Engineer: The target is Holliday junction resolvase from Lactobacillales, with this sequence: MKITLDIKPKPQSRPRFTRQGRAYEETDMTKWKEYVAYLLRSERLEKIESGPVYIGISFFIWPPLAISKLKTKNPVPNEILETYYVDKRPDLDNYVKAIQDACNEILFKDDGQIAASSSEKLYSLNPRIEIELYKLPKFKQKQAKLSN

The starting minibinder is: NASVEDLSPDTRALLAEFDRLARKVGAGEATTGEVVRFAQVRFRLMRELRREQQKPFEREVERLFDAVMALVDARQ

Predicted complex (target, then binder):
């Protein structure tokens, strides 16, 4: 399945702590994940309840002005800009963590089902997240004979 | 309409690997690792086809990938 989320990508924030040392999540991070959940539920997608999954995720990030000017004397079309990889913070793994957490109980029961993945962060004048999700073959006693 | 000669050499190599894996996965002869590689090759190939503005190839790659992965799901 393929999904486009019209939301600005957000990296997983570090946990915050109470005076008693209990960890909790920052409110802006929680609200972002709730909005992702709202967008996903509006797509009427089938949840993958069990078994290994493959996930592909593309993060589209608003560019610095200097990036578009370094490539040409003229501004590049957004379709071409979207082929350029981001080489700056925030780190890709923090973006992945936030979105996979937000997908729990909606796209899959638990992100522990993610057995393989691809991810990238790219520039765009249209910030968004694109997700692709596919079931992988389960282990079966005769799996080698099935060549899945 | 679309021609392989319009693709860069690296994109042609990705397309050839995609086609090879599509045949193996579609025939039910792929290991799980080869199904994963099929998905990862497709993920990168779609980016390169978009970069080269090759919409006919994008549509065909998407169509074939979805059809083959539906076979993988049906074999479960």
């Amino acid at each position: 399945m393929k999904i486009t989320l019209d939301i600005k990508p957000k990296p997983q924030s570090r946990p915050r702590f109470t005076r008693q040392g209990r960890a909790y999540e920052e409110t802006d991070m929680t609200k972002w994940k709730e909005y992702v959940a709202y967008l996903l539920r509006s797509e009427r997608l089938e949840k993958i309840e069990s078994g290994p999954v493959y996930i592909g995720i593309s993060f589209f990030i608003w560019p610095p002005l200097a990036i578009s000017k370094l490539k040409t004397k003229n501004p590049v079309p957004n379709e071409i800009l979207e082929t350029y990889y981001v080489d700056k913070r925030p780190d890709l793994d923090n973006y992945v963590k936030a979105i996979q957490d937000a997908c729990n109980e909606i796209l899959f029961k638990d992100d522990g089902q993610i057995a393989a993945s691809s991810s990238e962060k790219l520039y765009s004048l249209n910030p968004r997240i694109e997700i692709e999700l596919y079931k992988l073959p389960k282990f079966k006693q005769k799996q080698a004979k099935l060549s899945n | 309409n679309a021609s392989v000669e319009d693709l860069s050499p690296d994109t042609r190599a990705l397309l050839a690997e995609f086609d090879r894996l599509a045949r193996k996965v579609g025939a039910g002869e792929a290991t799980t690792g080869e199904v994963v590689r099929f998905a990862q090759v497709r993920f990168r190939l779609m980016r390169e086809l978009r970069r080269e503005q090759q919409k006919p190839f994008e549509r065909e790659v998407e169509r074939l990938f979805d059809a083959v992965m539906a076979l993988v799901d049906a074999r479960q």

Analyst: All structures and binding outcomes here are computed predictions, not laboratory measurements.

Engineer: Does changing the binder's M to L at position 69 make it bind more tightly or more loosely?

Analyst: More loosely, by prediction, so the starting design remains the parent sequence. Either side chain in helix 3 rests against target Y134, but with leucine, binder D66, R75 and Q76 lose hydrogen bonds to the target. Branched leucine may fit less comfortably than flexible methionine.

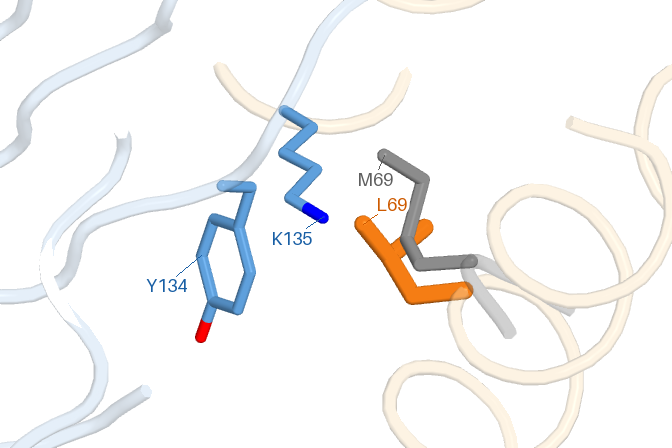
M to L at position 69 near target Y134 and K135, with the old side chain gray, the new one orange and target residues blue. In every panel, a dashed line is a polar contact in that particular model; some don't hold up in repeat predictions, and the text doesn't count them.

Engineer: With A to D at both positions 30 and 39, is it a tighter or a looser binder?

Analyst: Much looser in the prediction, which cannot place it reliably on the target. Binder A30, in a loop, has no lasting contact, while A39 in helix 2 lies against target Y54. A charge pressed against that ring is a plausible cause, though this trial cannot separate the changes.

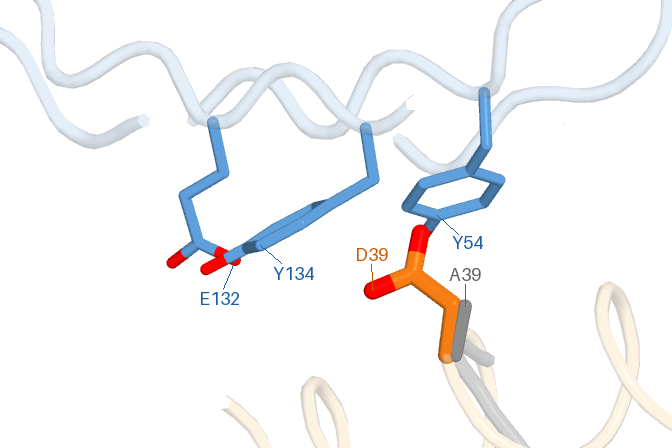
A to D at position 39, overlaid on the earlier pose, with target Y54, E132 and Y134.

Engineer: I'm considering ordering R to K at position 50. Better or worse?

Analyst: Better; predicted binding improves, and K50 enters the parent sequence. In helix 2, arginine only grazes target T83, and lysine grazes I80 and T83. Binder T32 gains a hydrogen bond to the target's P137 backbone, but D66 and Q76 each lose one, so the contacts offer no clear explanation.

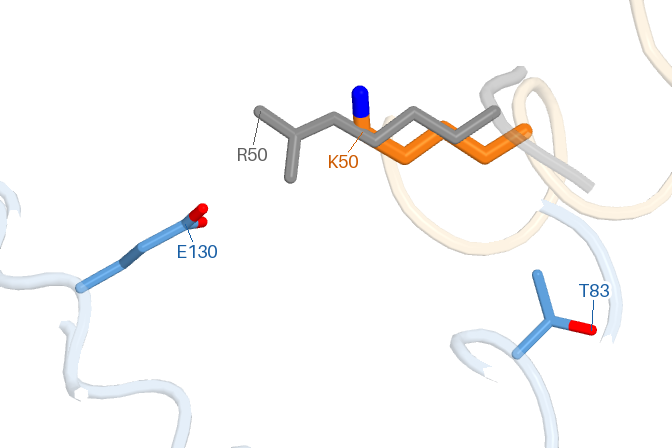
R to K at position 50, with target T83 and E130.

Engineer: Tell me if D to M at position 66 compromises binding.

Analyst: No, predicted binding is about the same, and the parent sequence keeps D66. This helix 3 residue trades a salt bridge with target K2 for nonpolar contact with Y134, which may compensate. Binder T32's hydrogen bond also disappears, at no evident cost.

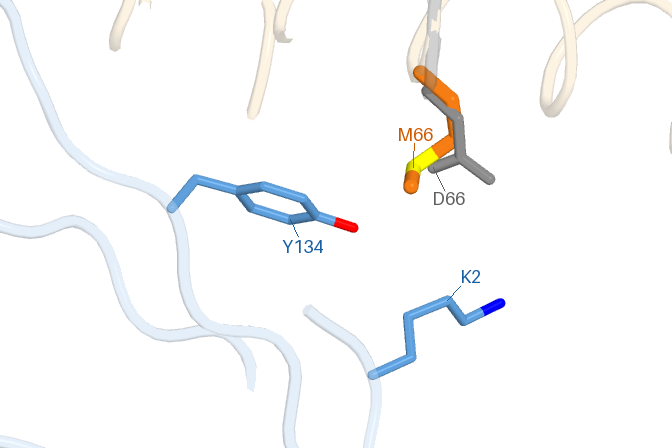
D to M at position 66, with target K2 and Y134.

Engineer: Rate A to V at position 39 with D to N at position 73: positive, negative or null for affinity?

Analyst: Strongly negative, as modelled, so neither stays. Valine reaches target Y134 as well as Y54, but binder F43 loses contact with target I57 and S118, suggesting that the extra bulk displaces helix 2. In helix 3, asparagine gives up aspartate's salt bridge and only brushes target K135. Either change could contribute.

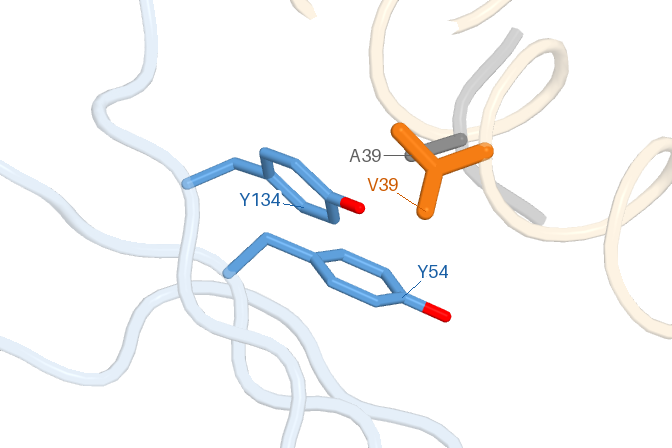
A to V at position 39, with target Y54 and Y134.

Engineer: Does E to K at position 62 with D to M at position 73 bind more tightly or more loosely?

Analyst: More loosely, the prediction says, and both are dropped. Binder E62 in helix 3 pairs with target K2; lysine makes no lasting contact, and D66 loses its bridge to K2 too. Methionine lies against target K135 without aspartate's charge pairing. Putting a positive charge near K2 plausibly accounts for part of the loss.

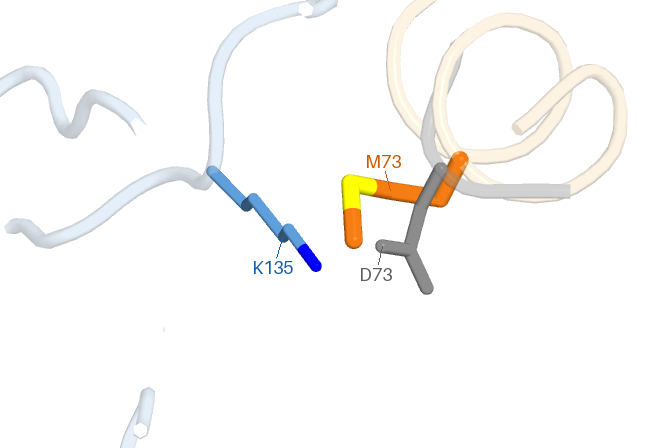
D to M at position 73, with target K135.

Engineer: Tighter or looser with V to H at position 35 and D to E at position 73?

Analyst: Predicted to be looser, so the parent sequence stands. Histidine in helix 2 still meets target P137, but binder T32 and V72 lose their contacts with that proline. Glutamate retains aspartate's charge yet fails to hold target K135, so charge alone seems not to secure that pairing.

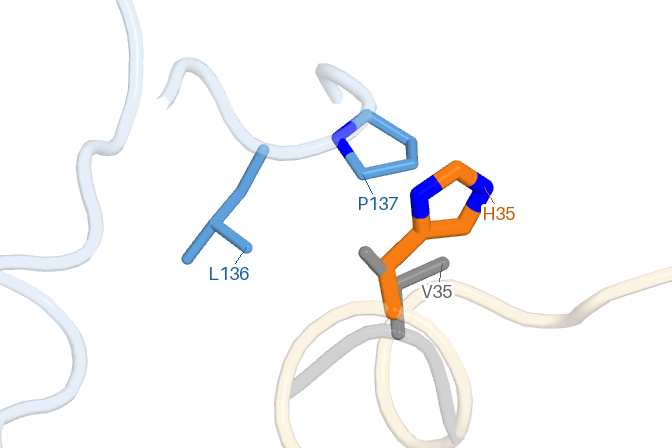
V to H at position 35, with target L136 and P137.

Engineer: Suppose I order F to Y at position 43. Better or worse?

Analyst: Far worse; predicted binding drops sharply, and F43 stays. From helix 2, phenylalanine covers target strand residues G56, I57 and S118 through E120. Tyrosine adds hydrogen bonds to the G56 and I57 backbone, but leaves S119 and meets Y54 and E132. Accommodating the hydroxyl probably shifts the ring and costs more than those bonds repay.

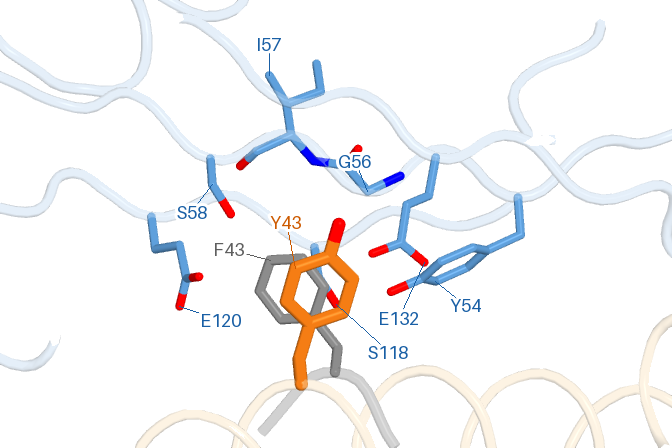
F to Y at position 43, with target Y54, G56, I57, S118 and E120.

Engineer: Does A to S at position 39 compromise binding?

Analyst: Yes, severely in the prediction, so alanine stays. Serine still touches target Y54, while binder T32 loses its hydrogen bond. This change comes alone, showing how sensitive the position is. Together with the aspartate and valine trials, it suggests a snug site that accepts neither polarity nor bulk.

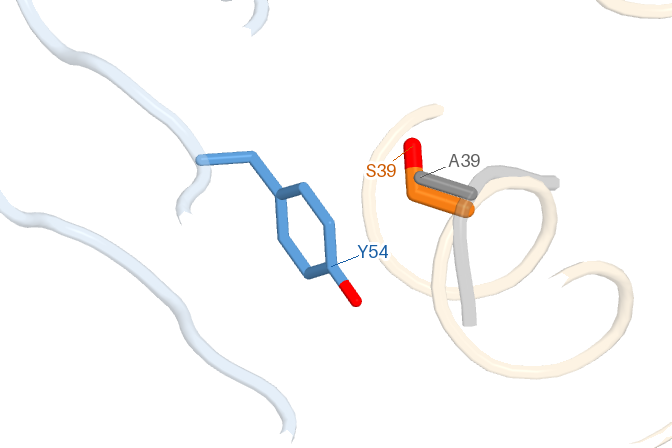
A to S at position 39, with target Y54.

Engineer: How do you rate F to H at position 43 with R to Y at position 47?

Analyst: Most likely strongly negative for affinity, and neither is kept. Histidine hydrogen bonds to target E120 but abandons the rest of phenylalanine's patch. One helical turn along, tyrosine keeps only target T83, losing arginine's salt bridge to E120, hydrogen bond to S58 and contact with L122. Binder Q40 also lets go of target Y54 and S117.

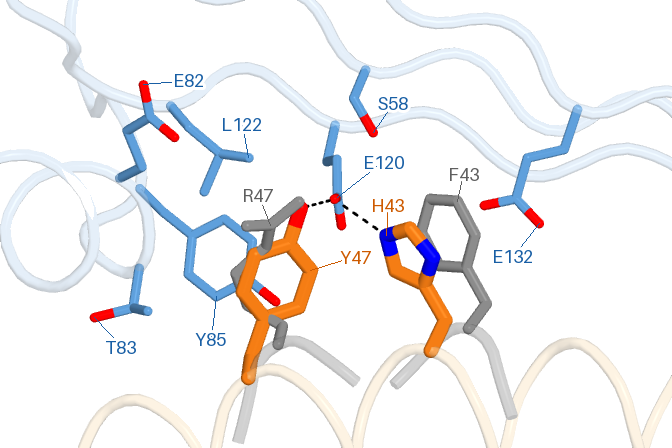
F to H at position 43 and R to Y at position 47, with target S58, T83, E120 and L122.

Engineer: With R to E at position 47 and R to T at position 51, does it bind more tightly or more loosely?

Analyst: Far more loosely by prediction, with no dependable binding arrangement, so both arginines stay. In helix 2, R47 pairs with target E120, and R51 touches T83 and hydrogen bonds to its backbone. Glutamate would probably repel E120, and threonine may be too short to replace R51.

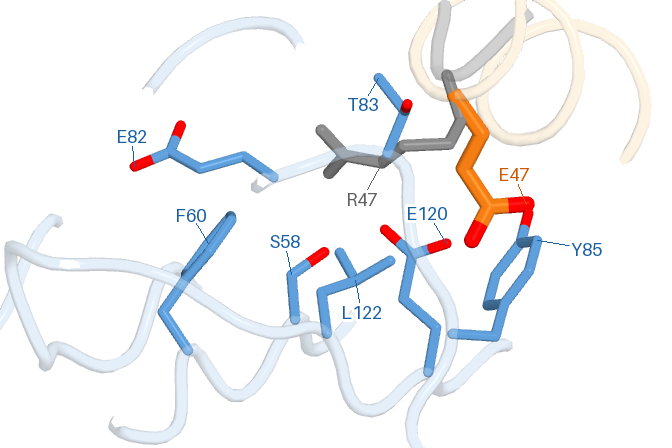
R to E at position 47, overlaid on the earlier pose, with target E82, T83, E120 and L122.

Engineer: Is Q to L at position 53 tighter or looser than the parent sequence?

Analyst: Looser, as computed, so glutamine stays. Both side chains touch target I80 from the loop after helix 2, and binder T32's distant hydrogen bond is lost. A nonpolar partner might seem ideal for isoleucine, and the contacts don't explain the decline.

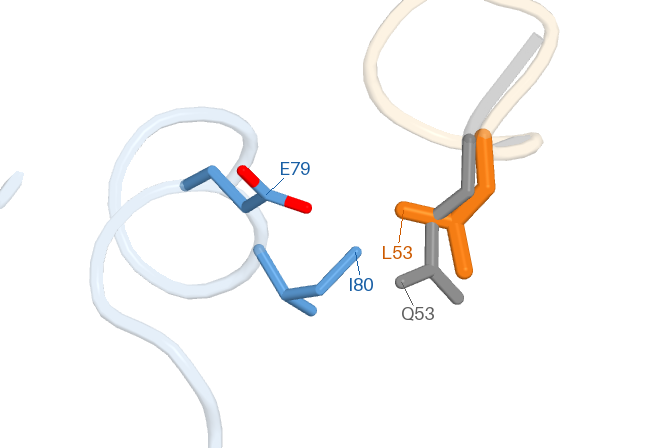
Q to L at position 53, with target E79 and I80.

Engineer: If I order D to Q at position 73 with Q to L at position 76, is that better or worse?

Analyst: Better in the prediction, and both join the parent sequence. Q73 exchanges the salt bridge for contact with target Y134 and K135, plus a hydrogen bond to the K135 backbone. At the binder's tip, Q76 only skims the target, whereas leucine settles against K135, L136 and P137. That closer fit may outweigh the lost bridge and binder V35's lost contact with P137, but the credit belongs to the pair.

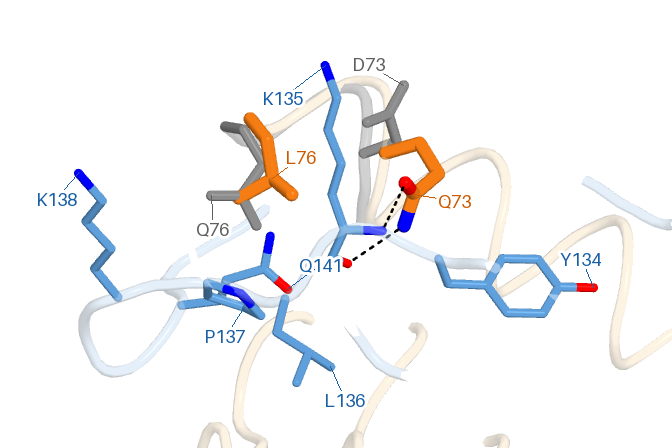
D to Q at position 73 and Q to L at position 76, with target Y134, K135, L136 and P137.

Engineer: Tell me if G to S at position 28 with K to P at position 50 compromises binding.

Analyst: Yes, it is predicted to, and both are dropped. The loop glycine just brushes target Q143, and serine has no stable contact. Proline rests against target T83, but binder R47 loses that residue and Q40 loses Y54 and S117. Proline lacks a backbone amide hydrogen and may distort helix 2.

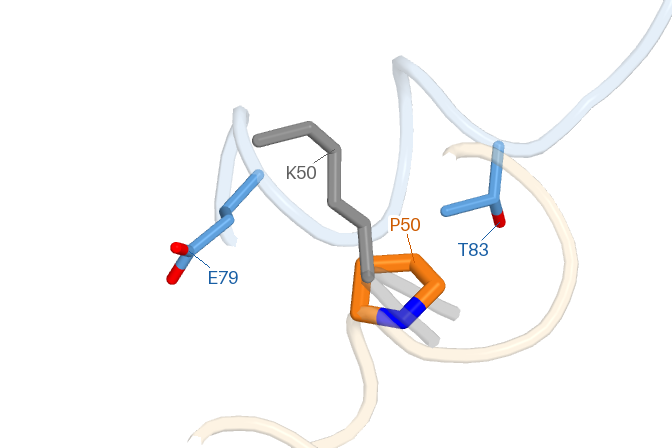
K to P at position 50, with target E79 and T83.

Engineer: Rate G to A at position 26 with F to M at position 65.

Analyst: Negative for predicted affinity, so neither carries forward. Position 26 in helix 1 has no lasting target contact either way. In helix 3, methionine touches target Y134 as phenylalanine does, but binder Q73 loses that contact. An aromatic ring may suit Y134 better, though an effect of alanine on the fold remains possible.

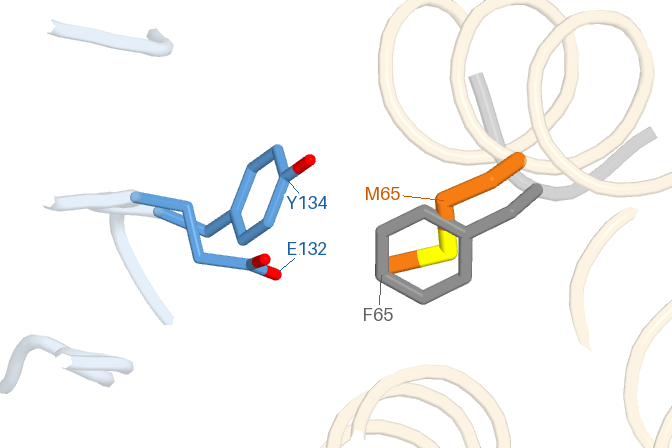
F to M at position 65, with target E132 and Y134.

Engineer: Does Q to R at position 53 bind more tightly or more loosely?

Analyst: Neither; it is expected to bind about as well, and the parent sequence keeps glutamine. Arginine maintains the contact with target I80. Unlike leucine, both have unbranched stems and polar tips, which may suit this loop.

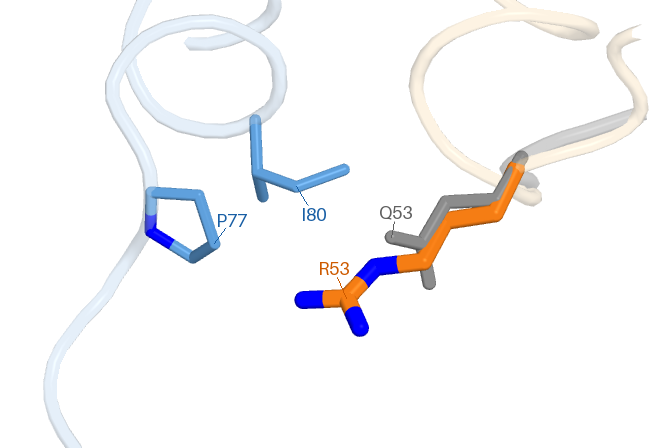
Q to R at position 53, with target P77 and I80.

Engineer: Tighter or looser with V to A at position 36 and E to D at position 48?

Analyst: Tighter, by prediction, and the parent sequence takes both. In helix 2, alanine gives up target A116 but keeps L136, while binder V35 gains contact with L136 and P137. Either acid at position 48 only grazes target Y85. The smaller alanine may let the helix settle closer, though neither change is tested alone.

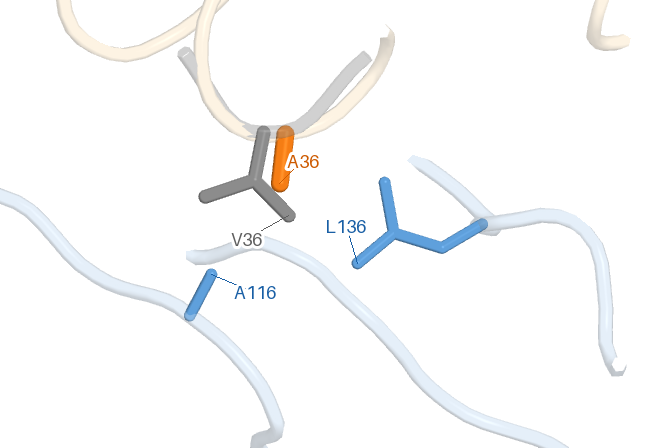
V to A at position 36, with target A116 and L136.

Engineer: Would ordering M to A at position 69 with L to G at position 76 get me better or worse binding?

Analyst: Worse, as modelled, so both are left out. Alanine loses methionine's contact with target Y134, and glycine loses leucine's hold on K135 through P137. Binder Q73 also leaves Y134. V72 regains target P137, apparently too little to replace the missing nonpolar surface.

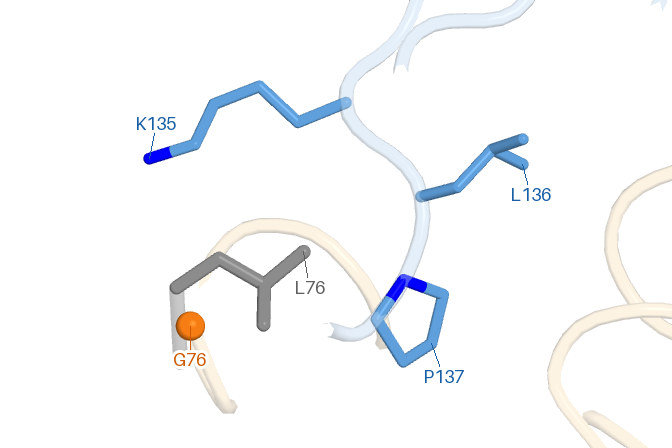
L to G at position 76, with target K135, L136 and P137.

Engineer: Does Q to I at position 53 compromise binding?

Analyst: Yes, heavily in the prediction, so glutamine stays. Isoleucine still touches target I80, but the binder shifts: F43 loses target I57, and Q73 loses Y134 and its hydrogen bond to K135. Branching next to the backbone may strain the loop, which would fit leucine's smaller penalty and arginine's neutrality.

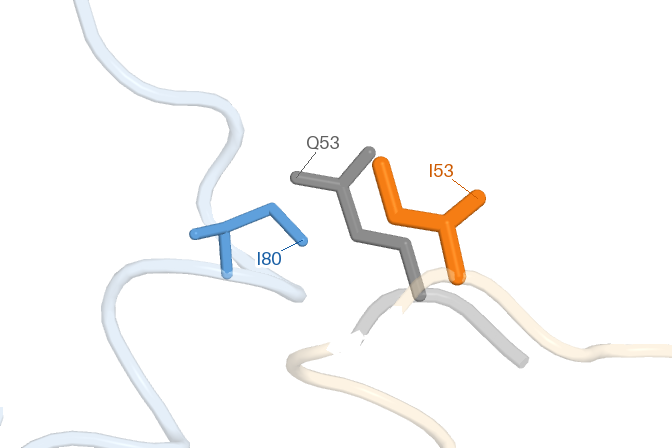
Q to I at position 53, with target I80.

Engineer: Which design is best overall?

Analyst: The one carrying A36, D48, K50, Q73 and L76. It is predicted to bind far better than the start, with a confidently modelled interface: NASVEDLSPDTRALLAEFDRLARKVGAGEATTGEVARFAQVRFRLMRDLKREQQKPFEREVERLFDAVMALVQARL

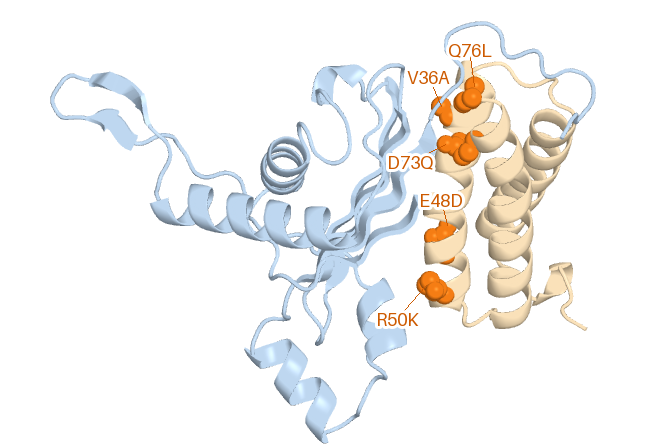
The whole final complex, with the target pale blue, the binder pale orange and side chains that differ from the start as orange spheres.

Engineer: What does this target want from a binder?

Analyst: The predictions favor a closely fitted helix 2, with small, nonpolar A39 against target Y54, F43 across the strands around G56 and S118, and positive R47 paired with E120. Binder R51 meets target T83, while V35 and a small A36 meet L136.

In helix 3, they favor acidic E62 near target K2 and sizeable nonpolar F65 and M69 against Y134. Binder Q73 and L76 together supply a backbone hydrogen bond and nonpolar contact along target K135 through P137. Position 66 tolerates aspartate or methionine, and position 53 glutamine or arginine.

The predictions argue against polar groups at binder positions 39 and 43, and branched nonpolar residues at 53 or leucine at 69. On evidence from paired changes only, they also disfavor bulk at 39, charge reversals at 47 and 62, proline at 50, and stripping back the side chains at 69 and 76.